The target is a thioredoxin-like fold domain-containing protein from unclassified Gammaproteobacteria.

Target sequence: MHIRFVKKIKADGNPCRKCIEVEQRLKDAGLLSRIDQIVIADETDLQSEGMRLAREYKVETAPFFIVENDAGETMVYTIFLKFLKEVLQPELTQKHHVSS

Starting minibinder sequence: QKELERLLRLNIKYYRFIMRAITAFEREGGKEPVRVRGPGGIEMMLDKEEINYLRKEKIKTKKRIKRLKKKLKKLKKKQNQ

All structures and binding effects described here come from prediction, not from measurement.

Trial 1 is Tyr53→Ile, and the predicted call is worse. Tyr53, in the binder's second helix, lies against the target's Ile79, Leu81 and Lys82. With isoleucine there, no reliable bound arrangement emerges. A short, branched side chain probably cannot cover the surface that the broad ring does. The starting design remains the incumbent, the best design so far.

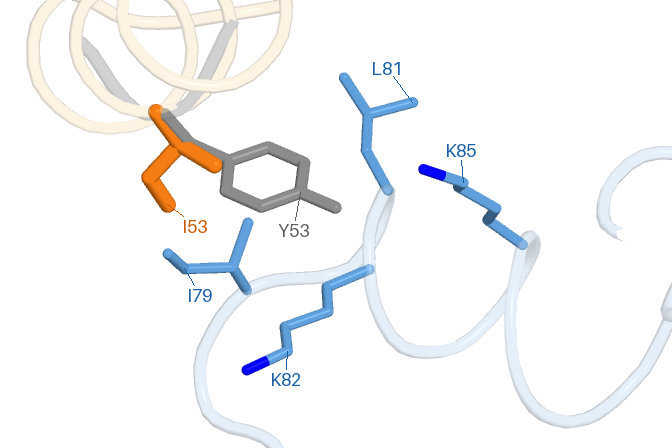
Tyr53→Ile laid onto the earlier design's pose near Ile79, Leu81, Lys82 and Lys85, with the old side chain gray, the new one orange and target residues blue. Throughout, dashed lines are the polar contacts of just the one model drawn; the text follows the consensus of the predictions, so the two can differ.

Trial 2 makes Gly38→Met, which would probably improve binding. Glycine in the binder's first strand has no lasting contact with the target, whereas methionine reaches the target's Leu81. The binder's Met44 gives up Leu81, and its Arg64 is no longer near the like charge of target Lys95. Added hydrophobic cover and reduced repulsion may both contribute. This variant becomes the incumbent.

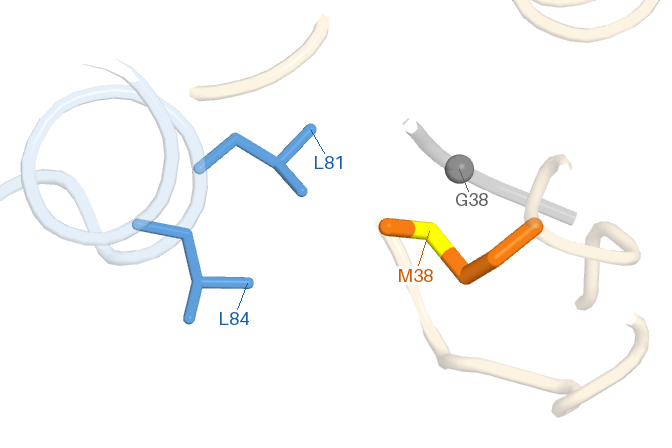
Gly38→Met with the target's Leu81 and Leu84.

In trial 3, carrying Leu7→Asn, the binder is predicted to attach about as firmly as the incumbent. Leu7, in the first helix, only grazes the target's Glu91, and asparagine holds no contact. The binder shifts, and its Glu50 gains hydrogen bonds to the backbone of target Phe80 and Leu81, yet these bring no net advantage. Leu7 stays.

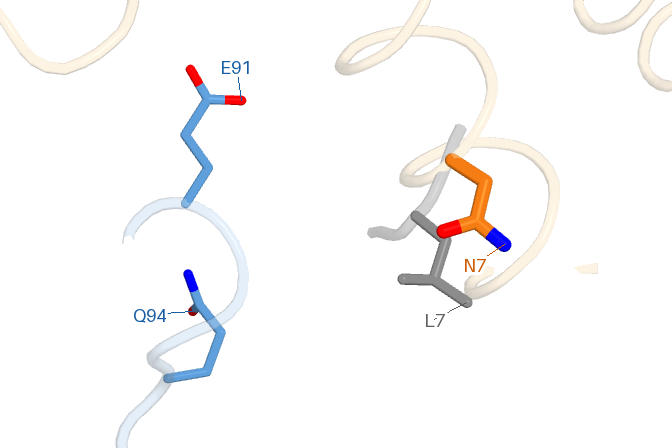
Leu7→Asn with the target's Glu91 and Gln94.

For predicted binding, Leu54→Trp in trial 4 is very harmful. Leu54 sits in the second helix and rests on the target's Leu81, a natural pairing of aliphatic side chains. With tryptophan, the complex cannot be placed with confidence. The likely reason is that the large, rigid ring needs more room than this site offers. The incumbent stands.

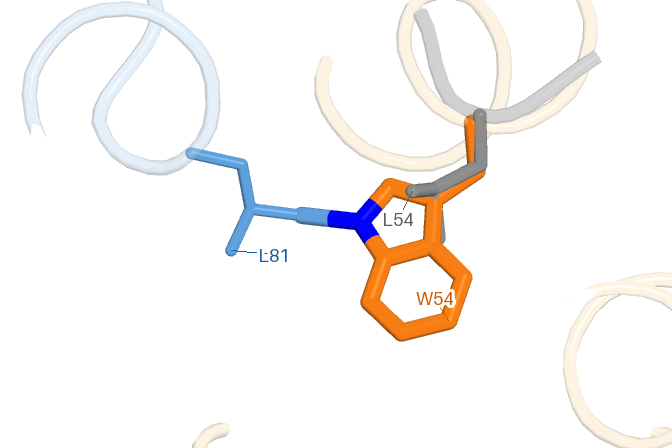
Leu54→Trp with the target's Leu81.

Trial 5 is Glu50→Gln, and the predicted call is better. Glu50, also in the second helix, leans on the target's Ile79 and Leu81. Glutamine keeps the contact with Leu81 and hydrogen-bonds to its backbone. A neutral amide plausibly costs less to bury beside hydrophobic residues than a carboxylate does. The gain comes even though binder Tyr14 loses target Leu92 and binder Glu57 stops packing against Lys85. Gln50 joins Met38 in the incumbent.

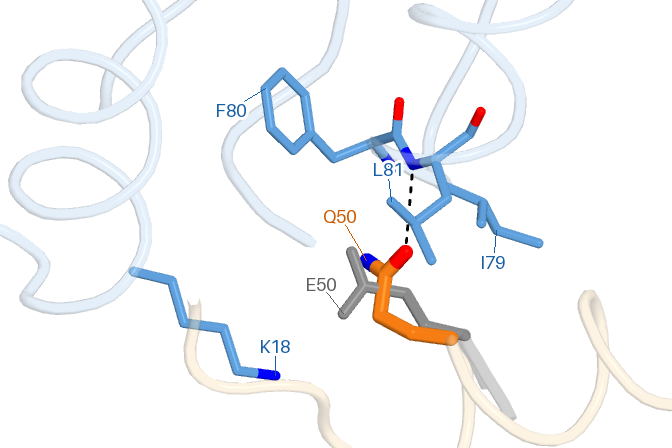
Glu50→Gln with the target's Lys18, Ile79, Phe80 and Leu81.

If Gly40→Ser is made, as in trial 6, binding is probably compromised. Neither residue at this binder loop position keeps in touch with the target, so the contacts do not explain the result. Glycine allows backbone angles that are costly for serine, which might matter in this version of the loop. The replacement is set aside.

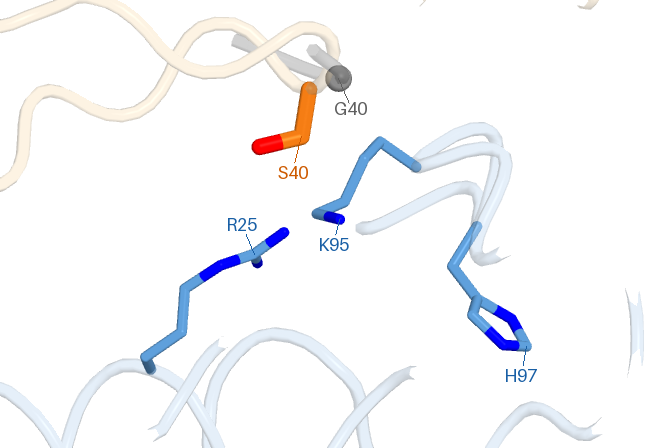
Gly40→Ser with the target's Arg25, Lys95 and His97.

Carrying Gln50→Lys in trial 7, the binder is expected to attach far less firmly. Glutamine both packs against the target's Leu81 and bonds to its backbone, while the lysine variant yields no dependable complex. A positive charge is probably hard to accommodate at this hydrophobic patch, with the target's Lys82 and Lys85 in the neighbourhood. Gln50 is retained.

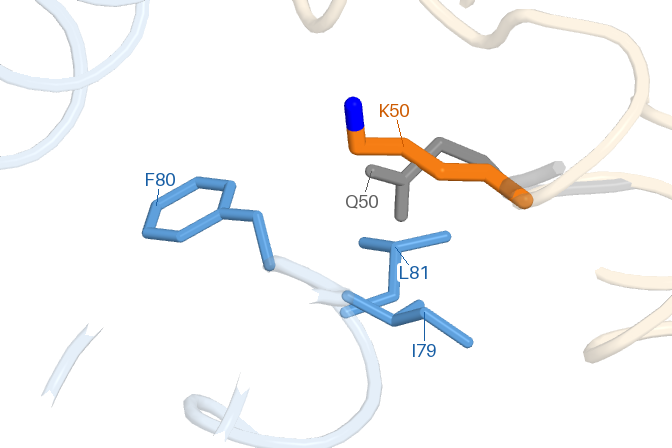
Gln50→Lys laid onto the earlier design's pose, with the target's Ile79, Phe80 and Leu81.

In trial 8, Gln50→Trp is very harmful to modelled binding. Again no trustworthy arrangement replaces the one in which glutamine meets the target's Leu81. Tryptophan is uncharged and largely hydrophobic, so those properties alone are evidently insufficient. Its bulk probably crowds the target backbone that a slender amide can approach. The incumbent is unchanged.

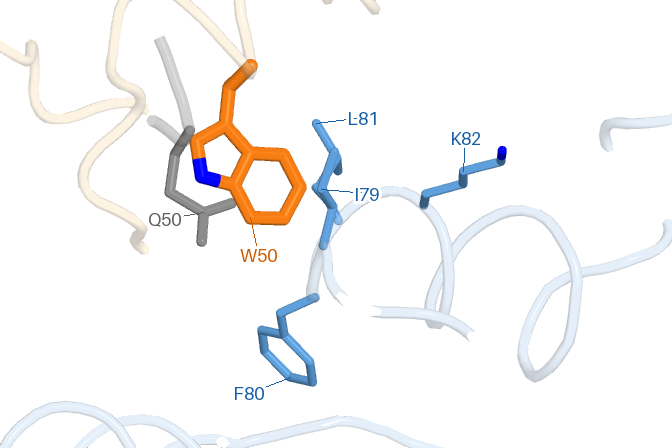
Gln50→Trp with the target's Ile79, Phe80, Leu81 and Lys82.

Trial 9 is Phe17→Met, and the predicted call is worse. This first-helix position touches the target's Leu81 in the starting design, but has no persistent contact in either the incumbent or the variant. The binder nevertheless moves, and its Met45 stops packing against target Glu21. The ring may support the binder's own structure in a way that flexible methionine cannot. Phe17 stays.

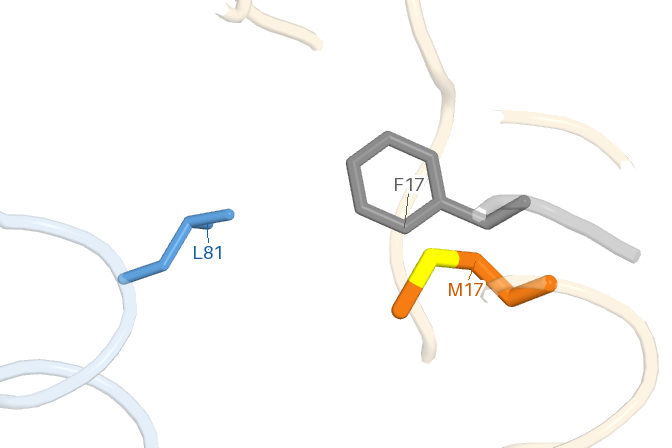
Phe17→Met with the target's Leu81.

With Tyr53→Arg in trial 10, binding would probably be severely compromised. Tyrosine spans the target's Ile79, Leu81 and Lys82, and arginine leaves the docking uncertain. Since isoleucine also loses here, the flat aromatic surface seems to matter. Arginine would also bring positive charge close to Lys82, which may account for the larger loss. Tyr53 is kept.

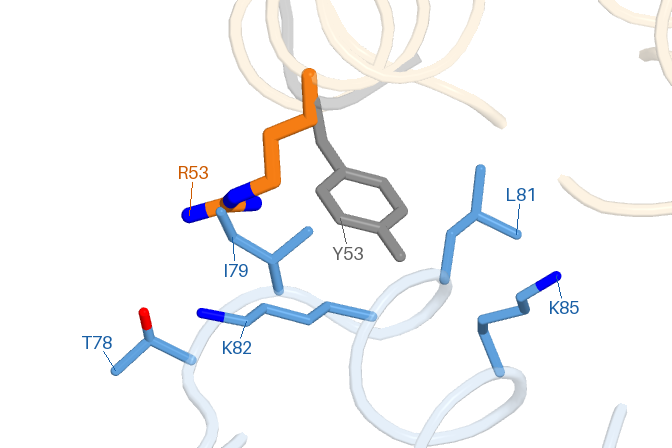
Tyr53→Arg laid onto the earlier design's pose, with the target's Thr78, Ile79, Leu81, Lys82 and Lys85.

In trial 11, carrying Glu28→Leu, the binder is predicted to attach less firmly. This position in the first helix makes no regular contact with the target before or after the replacement, so the interface offers no explanation. An effect on the binder's own fold or overall charge is possible. The incumbent keeps Glu28.

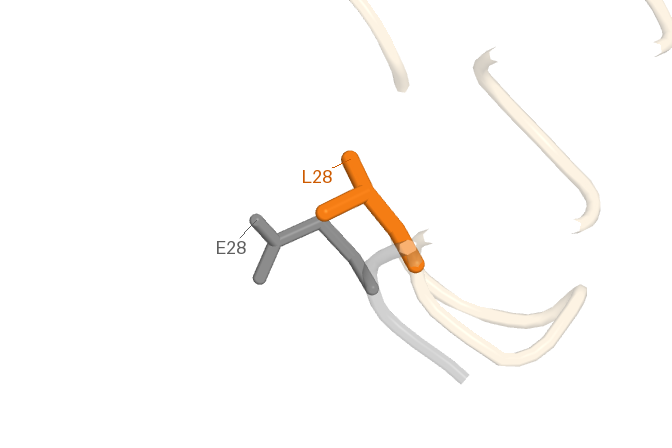
Glu28→Leu, with no target residue close enough to be drawn.

For predicted binding, Tyr14→Asp in trial 12 is very harmful. Tyr14, in the first helix, packs against the target's Lys85. Aspartate forms a salt bridge with that lysine, but the binder shifts and its Met45 loses its packing on target Glu21. Lysine has a long hydrocarbon stem as well as a charged tip, and covering the stem with a ring appears to be worth more here than pairing with the tip. Tyr14 remains.

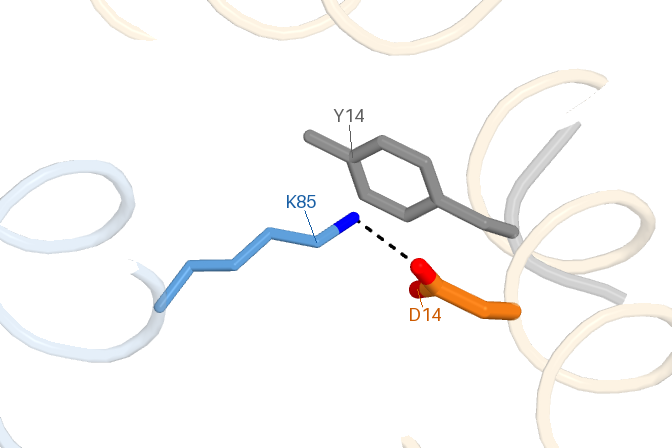
Tyr14→Asp with the target's Lys85.

Trial 13 is Gln50→Gly, and the predicted call is worse. The hydrogen bond and packing at target Leu81 disappear, leaving only a faint touch on Ile79. Binder residues Ile42 and Met44 pick up Leu84 and Leu81 respectively, but Met45 loses its backbone hydrogen bond and packing with Glu21, and Glu57 comes near the like charge of target Glu86. Removing the side chain costs less than substituting lysine or tryptophan, which suggests that a gap is easier to tolerate than a mismatch. Gln50 stays.

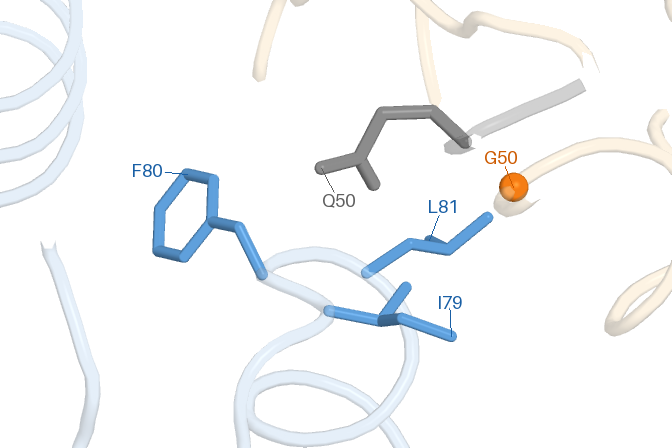
Gln50→Gly with the target's Ile79, Phe80 and Leu81.

If Met44→Tyr is made, as in trial 14, binding is probably much weakened. Met44, in the binder's second strand, lies on the target's Arg25 and Phe80. Tyrosine keeps both and adds Val22, but the binder is displaced. Touching more of the target does not guarantee a better fit: the stiff ring may force a compromise that pliable methionine avoids. The incumbent stands.

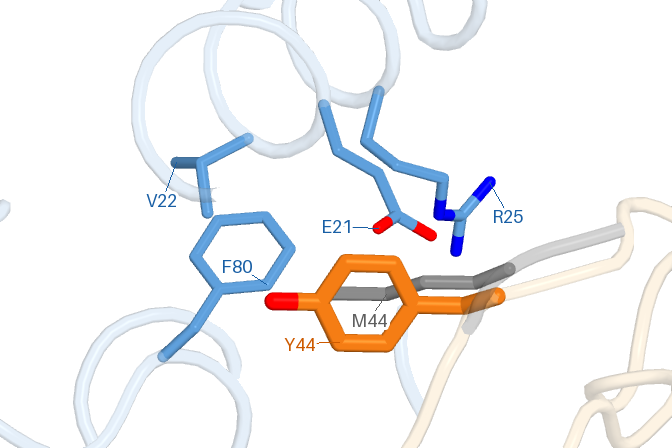
Met44→Tyr with the target's Glu21, Val22, Arg25 and Phe80.

Carrying Ile42→Gly in trial 15, the binder is expected to attach more firmly. Ile42, in the second strand, packs against the target's Asp28 and Ala29, and glycine gives up those contacts. The binder resettles, with Tyr14 regaining target Leu92 and Phe17 regaining Leu81. The isoleucine may have been propping it away from a better fit. Gly42 enters the incumbent alongside Met38 and Gln50.

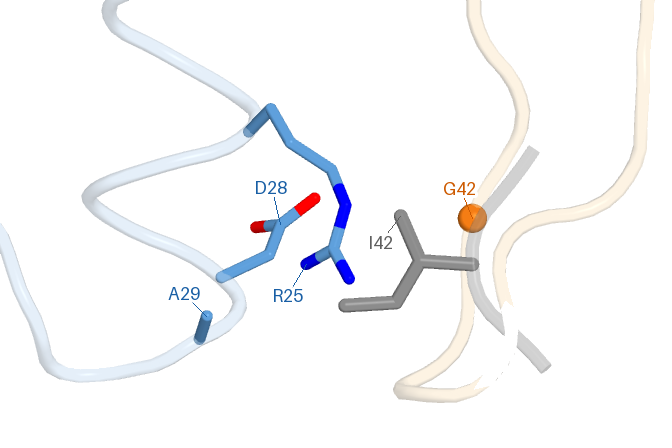
Ile42→Gly with the target's Arg25, Asp28 and Ala29.

In trial 16, Gly40→Ser is beneficial for predicted binding. Glycine in the loop still has no stable contact, but serine now rests against the target's Ala29. The same replacement loses in trial 6, and the only sequence difference between the two backgrounds is Ile42→Gly. Removing the isoleucine plausibly lets the loop approach the spot it once occupied, so the value of a replacement can depend on its neighbours. Ser40 is carried forward.

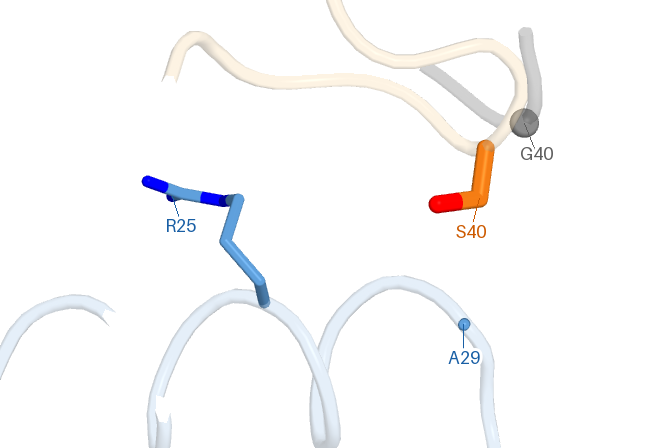
Gly40→Ser with the target's Arg25 and Ala29.

The best design overall carries Gly38→Met + Gly40→Ser + Ile42→Gly + Glu50→Gln. It is predicted to bind far better than the starting design, and its interface is modelled with confidence.

Final sequence: QKELERLLRLNIKYYRFIMRAITAFEREGGKEPVRVRMPSGGEMMLDKEQINYLRKEKIKTKKRIKRLKKKLKKLKKKQNQ

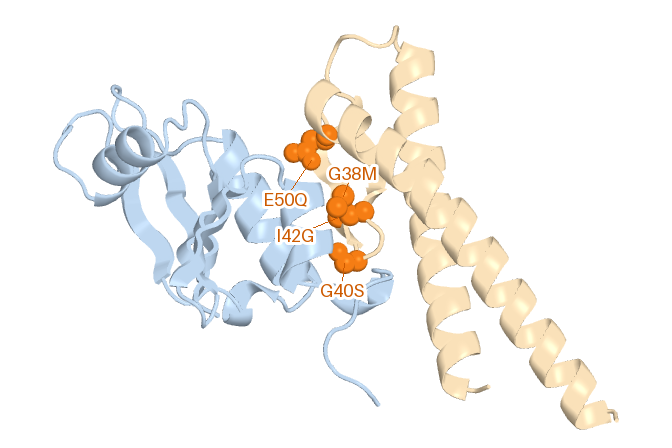
The whole final complex, with the target pale blue, the binder pale orange and the side chains that differ from the start as orange spheres.

The predictions favor a binder built around the target's Leu81 and the neighbouring Ile79 and Lys82. On the binder, that means an aromatic ring at Tyr53, a moderately sized aliphatic side chain at Leu54 and a neutral amide at Gln50 that reaches the Leu81 backbone. Phe17 and Leu46 complete the hydrophobic cover, while the ring of Tyr14 lies on the target's Lys85 and Leu92. Met38 helps when introduced, although it is not among the final contacts.

Along the target helix bearing Glu21, Arg25 and Ala29, the predictions favor a close approach. The binder's Glu43 and Met45 make backbone hydrogen bonds to Arg25 and Glu21, flexible Met44 packs against both and against Phe80, and Ser40 meets Ala29 once position 42 is glycine. Salt bridges join binder Arg6, Asp47 and Glu57 to target Glu91, Lys18 and Lys85 respectively, though no trial tests those binder positions.

The predictions disfavor extra bulk at binder positions 44, 50 and 54, positive charge at 50 and 53, removal of the side chain at 50, and loss of the rings at 14, 17 and 53, even where a salt bridge is gained in exchange.